# Designing a Minibinder Against an Rhs Protein, One Candidate at a Time

The target is a type IV secretion protein Rhs from unclassified Sphingomonas; the sequence may be one domain of it. The binder is a 64-residue minibinder.

Target sequence: MTDDKNTRLLTIGELREAQWVYGPNIDFKSVIVHRGRYAFWQPATTAMAPDGEVYFPETIYLGDFSITPSAMSLLIHELAHVWQIQSGVWLKMTRLFEGGVYDYGELSLERKLQSYTVEQQASIIADWYLTRHRLKTQHGTASPETYETVVRRALPVKR

Starting binder sequence: QLNIDIYGELFNKLADFREFMPIMEPKIYEVLAEGERNGEDLEDVVDRLMEIKYQMAKEFLAAR

Predicted complex (target, then binder):
Amino acid sequence: MTDDKNTRLLTIGELREAQWVYGPNIDFKSVIVHRGRYAFWQPATTAMAPDGEVYFPETIYLGDFSITPSAMSLLIHELAHVWQIQSGVWLKMTRLFEGGVYDYGELSLERKLQSYTVEQQASIIADWYLTRHRLKTQHGTASPETYETVVRRALPVKR
Amino acid sequence: QLNIDIYGELFNKLADFREFMPIMEPKIYEVLAEGERNGEDLEDVVDRLMEIKYQMAKEFLAAR
Repeated sequence: MTDDKNTRLLTIGELREAQWVYGPNIDFKSVIVHRGRYAFWQPATTAMAPDGEVYFPETIYLGDFSITPSAMSLLIHELAHVWQIQSGVWLKMTRLFEGGVYDYGELSLERKLQSYTVEQQASIIADWYLTRHRLKTQHGTASPETYETVVRRALPVKR
Repeated sequence: QLNIDIYGELFNKLADFREFMPIMEPKIYEVLAEGERNGEDLEDVVDRLMEIKYQMAKEFLAAR
């Protein structure tokens, strides 16, 4: 790459936090972070990861999202879309039929993570990350134990 | 610290989304069928549909 101003890999701190969440379930070597929009119609206040890379417009872009748990939760949210794509979900097609609903209400132990919409799944994982850091969730609620059970069932890690 | 997808920001009420999607779904099928007839790359058609959905959602919400 001859121009690193608009693209980069995950920082060491970002990788550490993302590895804790996703473990072996993402190939992090393929993740590119873009300073800029995916498409001209992307709002300046919205991140996107429609193709397995992450696009942060200038107004929300950070050189290192791991500087605070709140900032990192934004990247964790977008990495959920990377996970979905790497898992075989046709994210762009799925989103055509889903309304961008982020709120999941009270998280249910009875539902598998993948039975939620693709944005709800990302919200659940990011909110779990926030609860680890004793921060208020953004899109729903559950005990820390419920988040861990639901998320780790979908994102298993081995000893 | 909010990560708001364009659709989440546009549809901050579930009721609006539920009223919008019956309008959007026929358009999805129409554009997919047109792309198939024209031999277009499916990924390009889906990218176009993402833009179309954005514009239709804006118009729907503006008319409410």

The site on the target combines a helical stretch, K92 to E98, with loops around it. Those loops supply aromatic residues (Y38, F40, W41, W90, Y102), the small G99 and G100, and a few polar residues such as D103 and H139. The binder meets this surface with an N-terminal loop and two helices. At the start, its D5, I6 and G8 line the loop side of the site, helix 1 places F17, M21, I28 and Y29 near the target's F97, and helix 2 runs from L42 to Y54 across W90, K92, L96 and W41.

All structures and binding changes here come from computer predictions; nothing was measured in a lab. Each candidate is compared with the reference, the best design so far, and every mutation is in the binder.

## 1. E9Q

Problem: E9 sits in the N-terminal loop. What happens when its negative charge is swapped for a neutral amide of similar size?

Solution: The modelled interaction gets weaker, so the reference stays as it is. E9 has no steady target contact, whereas Q9 packs against the target's Y102 and its backbone hydrogen-bonds to that residue. Binder Y7 also picks up a contact with the target's W41. These contacts look favorable, so they don't explain the loss.

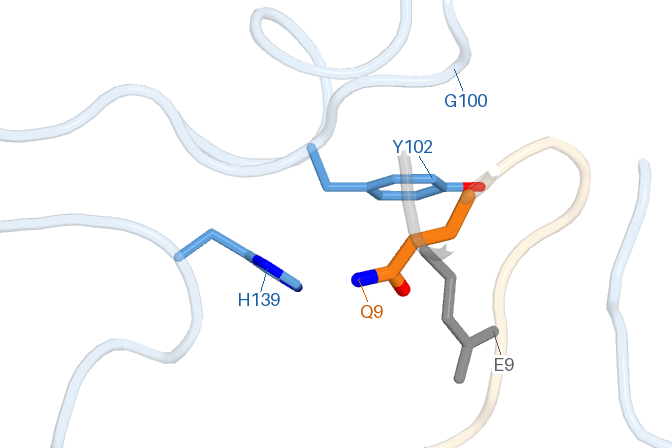
Close-up of E9Q, with the old side chain in gray, the new one in orange and the target's G100, Y102 and H139 in blue. Here and below, any dashes link polar atoms that lie close in one sampled model; the text follows the consensus of the predictions, so the two can differ.

## 2. Y7T, E9S, E43I

Problem: Two mutations shrink side chains in the loop, Y7T and E9S, while E43I makes an acidic position in helix 2 hydrophobic. Can the interface take all three?

Solution: This candidate is predicted to impair binding badly, and it is dropped. In the reference, Y7 only grazes the target's G100 and E9 touches nothing steadily, but E43 forms a salt bridge with K92 of the target. The model gives no reliable placement for the variant, so its new contacts can't be read. Isoleucine has no charge to offer K92, which may contribute, though the three mutations were not separated.

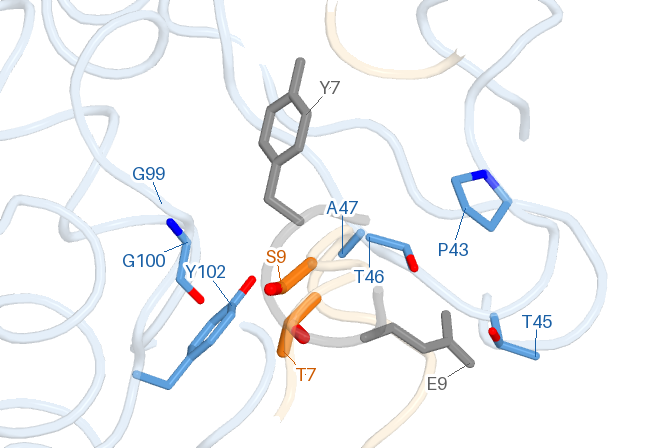
Close-up of Y7T and E9S, with the target's P43, T45, T46, A47, G99, G100 and Y102.

## 3. I4V, F11A, E25Q, E51V

Problem: I4V and F11A trim the loop, E25Q neutralizes a helix 1 position, and E51V turns a charged helix 2 residue hydrophobic. What is the combined effect?

Solution: The interaction is modelled as weaker, and the reference is kept. The pose shifts. V4 now packs against the target's L74, A11 loses a marginal contact with G99, and Q25 stays at the edge of F97. V51 keeps W41 but gives up F40, perhaps because valine is smaller than glutamate. Elsewhere, binder M21 gains G99 while D47 loses its hydrogen bond to the target's Y38. No single mutation can be blamed.

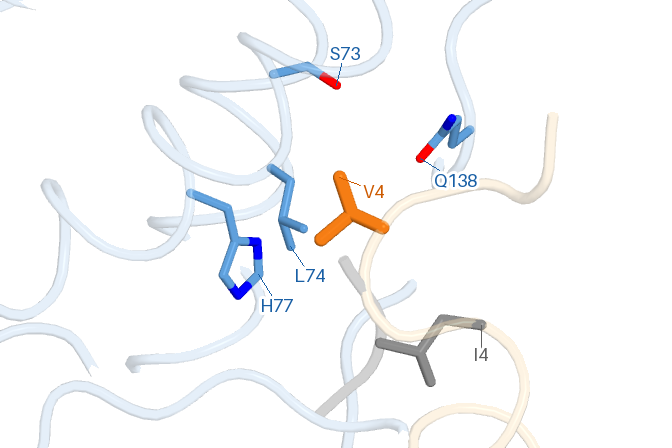
Close-up of I4V, with the target's S73, L74, H77 and Q138.

## 4. I28Y, L49F, M50F

Problem: Three aliphatic or sulfur-containing side chains become aromatic, I28Y in helix 1 and L49F and M50F in helix 2. Does this surface have room for the rings?

Solution: Apparently not in this combination: the predicted binding drops sharply, and none of the three is carried forward. In the reference, I28 packs on the target's L96 and F97, L49 on L96, and M50 on W41 and K92. The variant has no dependable modelled pose to compare. One plausible reason is bulk, since all three positions already press against the target, but which ring matters most is unknown.

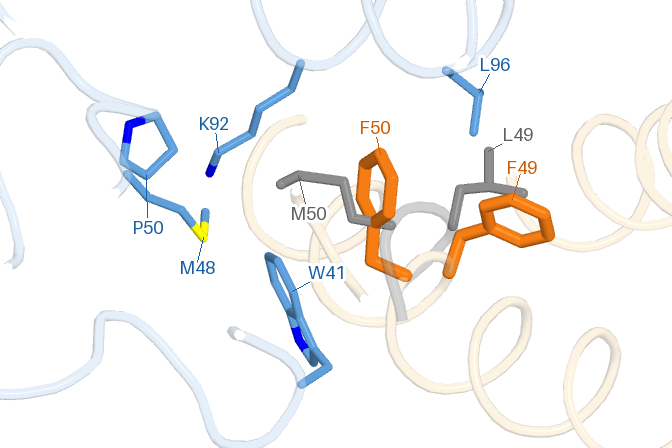
Close-up of M50F and L49F, with the target's W41, M48, P50, K92 and L96.

## 5. K53M

Problem: K53 lies in helix 2. Methionine keeps a long side chain but removes the charge. Is length enough?

Solution: It is not, according to the model, which predicts much weaker binding from this one mutation. K53 stays. Its side chain hydrogen-bonds to the backbone of the target's R95 and E98 and also packs on L96. Methionine could still pack but cannot make those hydrogen bonds, a likely reason for the loss, although the variant's own pose is too uncertain to confirm it.

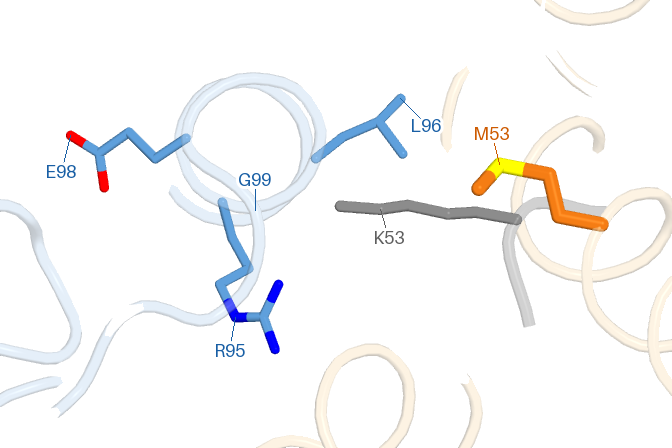
Close-up of K53M, with the target's R95, L96, E98 and G99.

## 6. Y29F, E43D, D47S, Y54F

Problem: Y29F and Y54F each remove a hydroxyl, E43D shortens an acid, and D47S replaces an acid with a small neutral side chain. Do such modest changes matter?

Solution: Together they are predicted to impair binding, so the reference does not change. F29 still packs on the target's F97, and D43 still forms a salt bridge with K92. S47 hydrogen-bonds to K92, but the salt bridge there and the hydrogen bond to Y38 are gone. F54 moves from W41 to P43, and binder M50 trades K92 for R95 and L96. Losing the charge at position 47 may weaken the hold on K92, but the other mutations could share the blame.

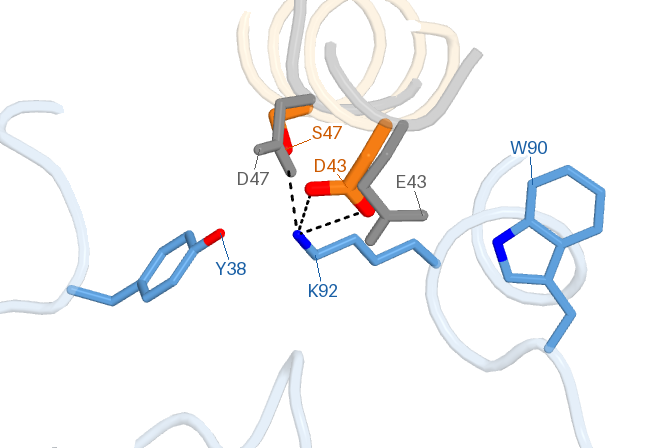
Close-up of D47S and E43D, with the target's Y38, W90 and K92.

## 7. D5T, I6M, D47Y, M50K

Problem: In the loop, D5T removes a charge and I6M swaps one hydrophobic side chain for another. In helix 2, D47Y replaces an acid with a large aromatic and M50K adds a positive charge. How does the interface respond?

Solution: The modelled interaction becomes much weaker, and all four mutations are discarded. D5 packs on the target's Y102 in the reference, I6 on P43 and T46, D47 pairs with K92 and hydrogen-bonds to Y38, and M50 packs on W41 and K92. No trustworthy pose emerges for the variant. A lysine at position 50 would sit near the target's K92, where like charges repel; that is a possible factor, not an isolated one.

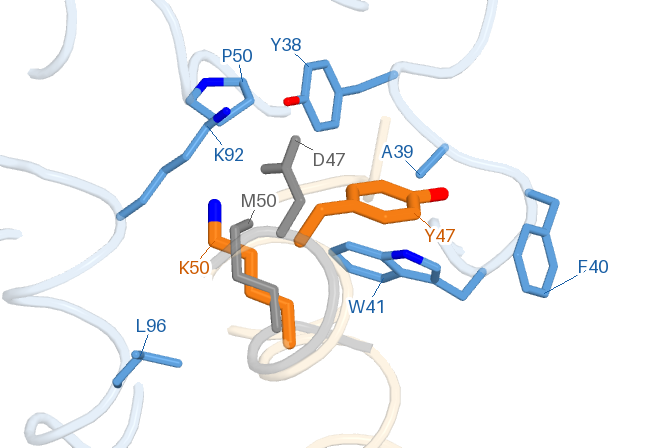
Close-up of M50K and D47Y, with the target's Y38, A39, F40, W41, P50, K92 and L96.

## 8. F11L, E25F, M50R, E51Q

Problem: F11L changes a loop aromatic to an aliphatic, E25F puts an aromatic in helix 1, and M50R and E51Q alter the charge of helix 2. Does the set help or hurt?

Solution: It hurts, with a large predicted loss, and the reference stands. F11 and E25 make only marginal contacts, with the target's G99 and F97 respectively. M50 packs on W41 and K92, and E51 on F40 and W41. The variant's contacts can't be resolved. Arginine at position 50 would again bring positive charge toward K92, which may be unfavorable, but the set leaves the cause open.

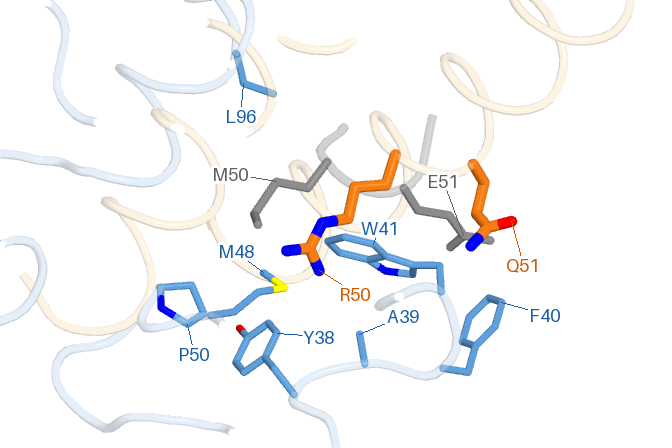
Close-up of M50R and E51Q, with the target's Y38, A39, F40, W41, M48, P50 and L96.

## 9. L2N, E25K, Y29P

Problem: L2N makes the start of the loop polar, E25K reverses a charge in helix 1, and Y29P replaces an aromatic in the same helix. What is the net result?

Solution: Binding is predicted to be weaker, and the reference is retained. Position 2 has no steady target contact before or after, and K25 stays on the fringe of the target's F97, as E25 does. The visible change is at position 29, where tyrosine packs on F97 and proline touches nothing steadily. Losing that aromatic ring is a reasonable suspect, though not a proven one.

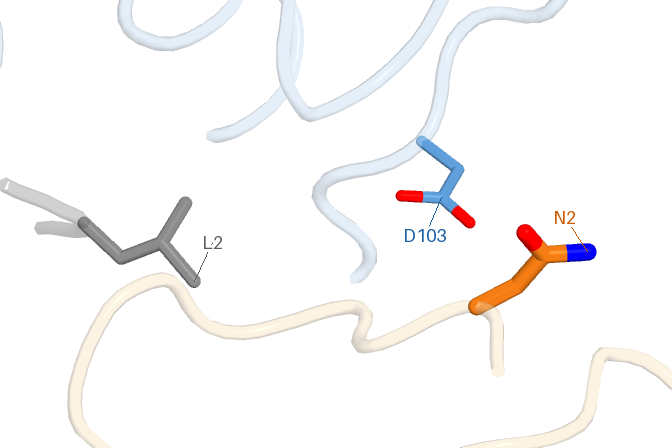
Close-up of L2N, with the target's D103.

## 10. D5M

Problem: D5 is an acid in the N-terminal loop. Does a hydrophobic methionine suit the spot better?

Solution: The predicted binding hardly moves, and D5 is kept. Aspartate packs on the target's Y102 but lies close to E119, which carries the same charge. M5 removes that clash of charges, still packs on Y102 and gains a backbone hydrogen bond to it, while binder L2 reaches the target's I60. Why these apparent gains yield no net benefit is not clear from the contacts.

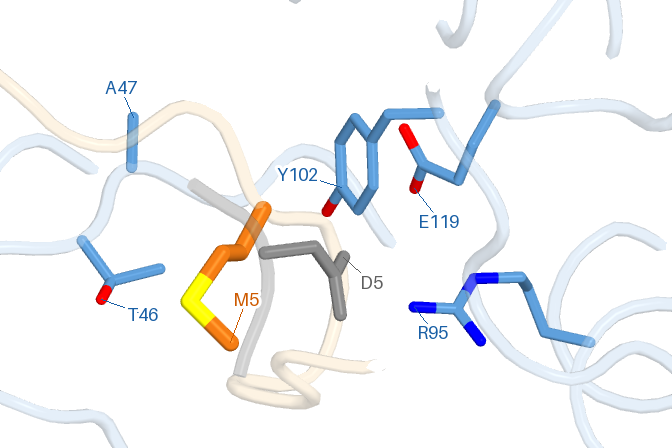
Close-up of D5M, with the target's T46, A47, R95, Y102 and E119.

## 11. F11L, L42V, D47N, K53A

Problem: F11L and L42V reshape hydrophobic positions in the loop and helix 2, while D47N and K53A remove two helix 2 charges. Can the interface spare them?

Solution: The model predicts a severe loss, so the mutations go no further. In the reference, F11 grazes the target's G99, L42 packs on W90, D47 pairs with K92 and bonds to Y38, and K53 hydrogen-bonds to the backbone of R95 and E98. The variant's pose is unreliable. Alanine at position 53 cannot make side-chain hydrogen bonds, which may well matter, but four changes at once hide the individual effects.

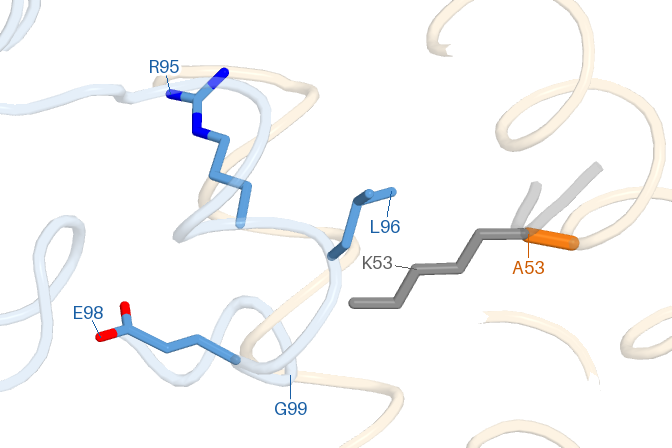
Close-up of K53A, with the target's R95, L96, E98 and G99.

## 12. G8R, L32F, L42Q

Problem: G8R puts a long charged side chain in the loop, L32F enlarges a helix 1 residue, and L42Q makes a helix 2 residue polar. Are these positions flexible?

Solution: The modelled interaction gets weaker, and the reference remains. G8 and the target's G100 share a backbone-to-backbone hydrogen bond, L32 lightly touches M93, and L42 packs on W90. No clear arrangement is predicted for the variant. Arginine's bulk may interfere where the two glycines meet, but the other two mutations could also contribute.

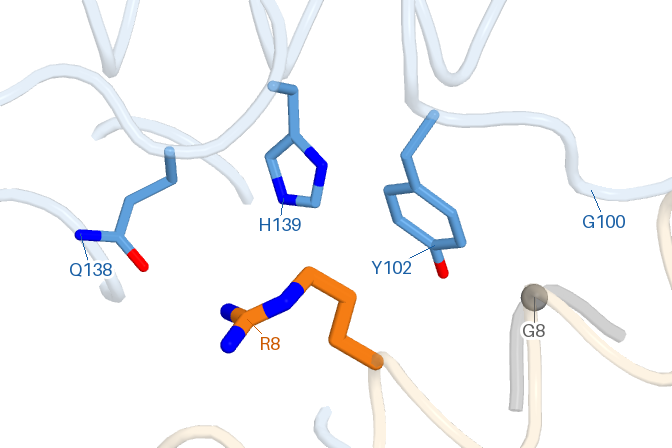
Close-up of G8R, with the target's G100, Y102, Q138 and H139.

## 13. P22S, E25R, K53E

Problem: P22S and E25R alter helix 1, the second by reversing a charge. K53E reverses a charge in helix 2. What do the three do together?

Solution: They are predicted to improve binding, and the design carrying all three becomes the reference. The pose shifts. S22, like P22, has no steady contact, while R25 now packs properly on the target's F97. E53 gives up the lysine's backbone hydrogen bonds but forms a salt bridge with R95 and still packs on L96. That pairing of opposite charges may help, though the credit belongs to the set.

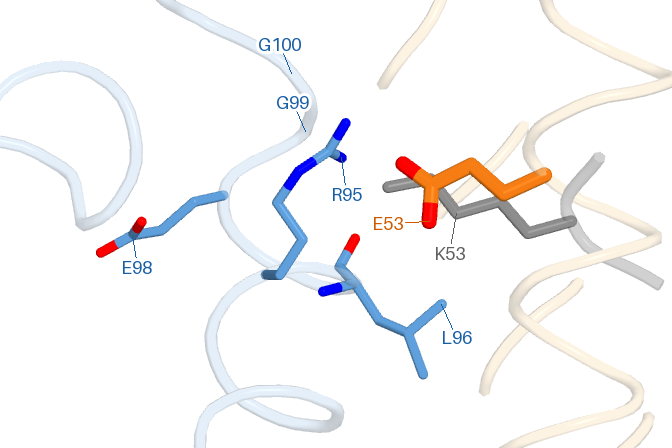
Close-up of K53E, with the target's R95, L96, E98, G99 and G100.

## 14. A15S, R18E, E51Q, E59D

Problem: A15S and R18E change the polarity and charge of helix 1, and E51Q and E59D make conservative swaps in helix 2. Can such changes alter the interface?

Solution: Yes, and by a wide margin: the modelled interaction gets much stronger, and all four mutations join the reference. Positions 15, 18 and 59 have no steady target contact before or after. Q51 keeps E51's packing on the target's F40 and W41. The new contacts arise elsewhere as the pose shifts, with binder N3 packing on D103, and the backbones of N3 and D5 hydrogen-bonding to D103 and R95. F17 loses E98. The contacts don't show which mutation drives the gain.

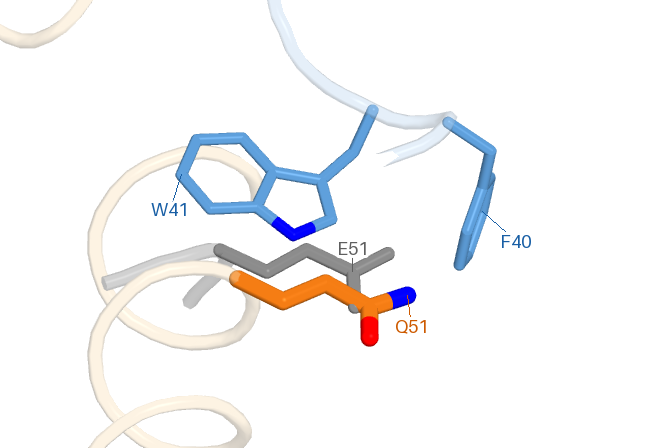
Close-up of E51Q, with the target's F40 and W41.

## 15. N3D, I6K, E43Q, M50S

Problem: N3D adds a negative charge to the loop and I6K a positive one. In helix 2, E43Q removes a charge and M50S shortens a hydrophobic side chain. Does the updated reference accept them?

Solution: It does not; binding is predicted to be far weaker, and the reference is unchanged. N3 now bonds with the target's Y102 and D103 and packs on D103 and H139. I6 is marginal, E43 pairs with K92, and M50 packs on W41, K92 and L96. The variant yields no pose worth interpreting. An aspartate at position 3 would face D103 with like charge, one possible problem among four changes.

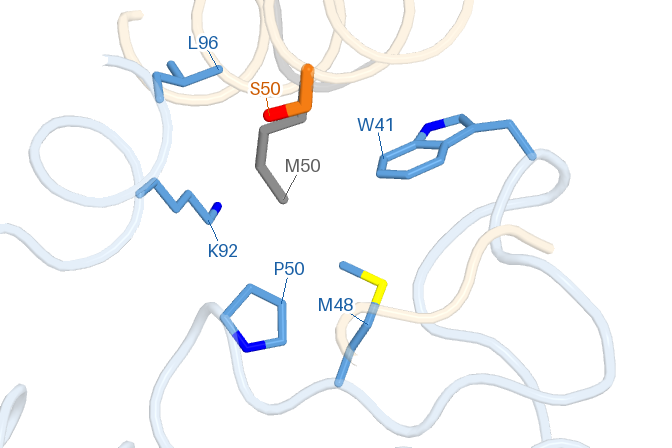
Close-up of M50S, with the target's W41, M48, P50, K92 and L96.

## 16. L10P

Problem: L10 is in the N-terminal loop. What does proline do there?

Solution: It is predicted to improve binding, and L10P is carried forward. Neither L10 nor P10 has a steady target contact, so any benefit is indirect. Binder D5 now forms a salt bridge with the target's R95, while the backbone hydrogen bonds from N3 to D103 and from D5 to R95 disappear, as does Y7's contact with P43. The new pairing of opposite charges may outweigh those losses.

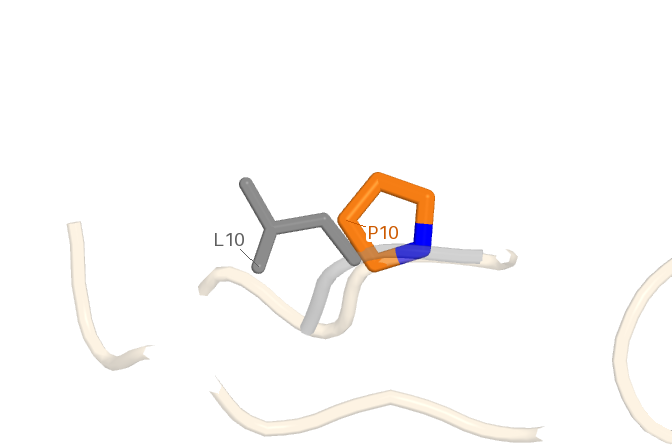
Close-up of L10P, where no target residue is close enough to be drawn.

## 17. V46Q

Problem: V46 sits in the middle of helix 2's contact face. Can a polar glutamine replace it?

Solution: The model says no: this single mutation makes the predicted interaction much weaker, and V46 stays. Valine packs on the target's K92 in the reference. The variant's pose is too unsettled to show what Q46 does, but a larger, polar side chain may be a poor fit at this packed position.

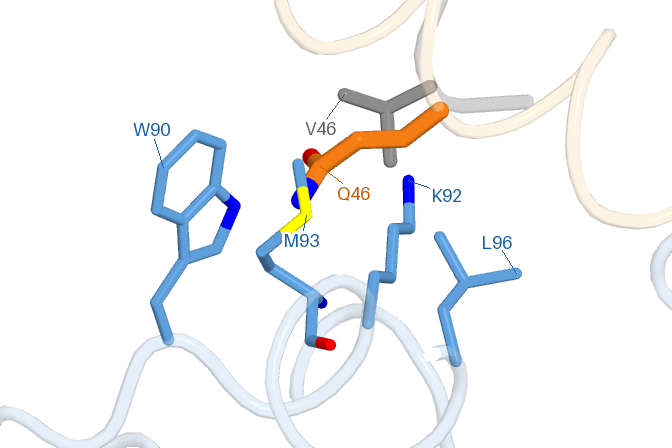
Close-up of V46Q, with the target's W90, K92, M93 and L96.

## The final design

The best design is the reference from candidate 16. It carries L10P, A15S, R18E, P22S, E25R, E51Q, K53E and E59D, and its modelled interaction is much stronger than the starting design's.

Final binder sequence: QLNIDIYGEPFNKLSDFEEFMSIMRPKIYEVLAEGERNGEDLEDVVDRLMQIEYQMAKDFLAAR

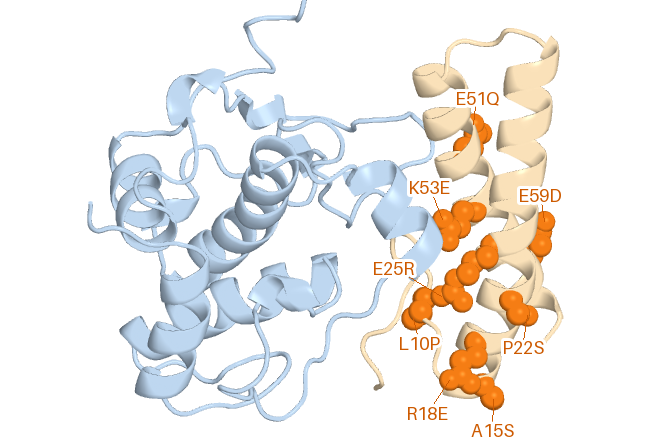
The whole final complex, with the target in pale blue, the binder in pale orange and the side chains that differ from the start as orange spheres.

## What this target wants from a binder

The predictions favor a hydrophobic face on both helices. I28 and Y29 cover the target's F97, L49 and M50 reach L96, and L42 meets W90. V46 has the clearest evidence, since a polar replacement alone is predicted to be very damaging. At M50, aromatic, charged and small polar replacements all appear in losing sets, so keeping methionine is the cautious choice, though none was tested alone.

Around that face, charge should complement the target. E43 and D47 both pair with K92, and no set that changes either one is predicted to help. Position 53 favors a side chain that can make polar contacts: methionine alone fails, alanine fails within a set, and glutamate appears in an improving one. Position 51 tolerates neutral glutamine, which keeps its contact with F40 and W41 in the final design.

In the loop, N3 and D5 engage Y102, D103 and R95. Methionine at position 5 made little difference in the starting design, but that test came before D5 paired with R95. Proline at position 10 is favored on its own evidence, even without touching the target.

What to avoid, on these predictions, is polarity at V46 and the loss of polar contacts at position 53. More tentatively, avoid extra positive charge near K92, extra negative charge near D103, and bulk at G8.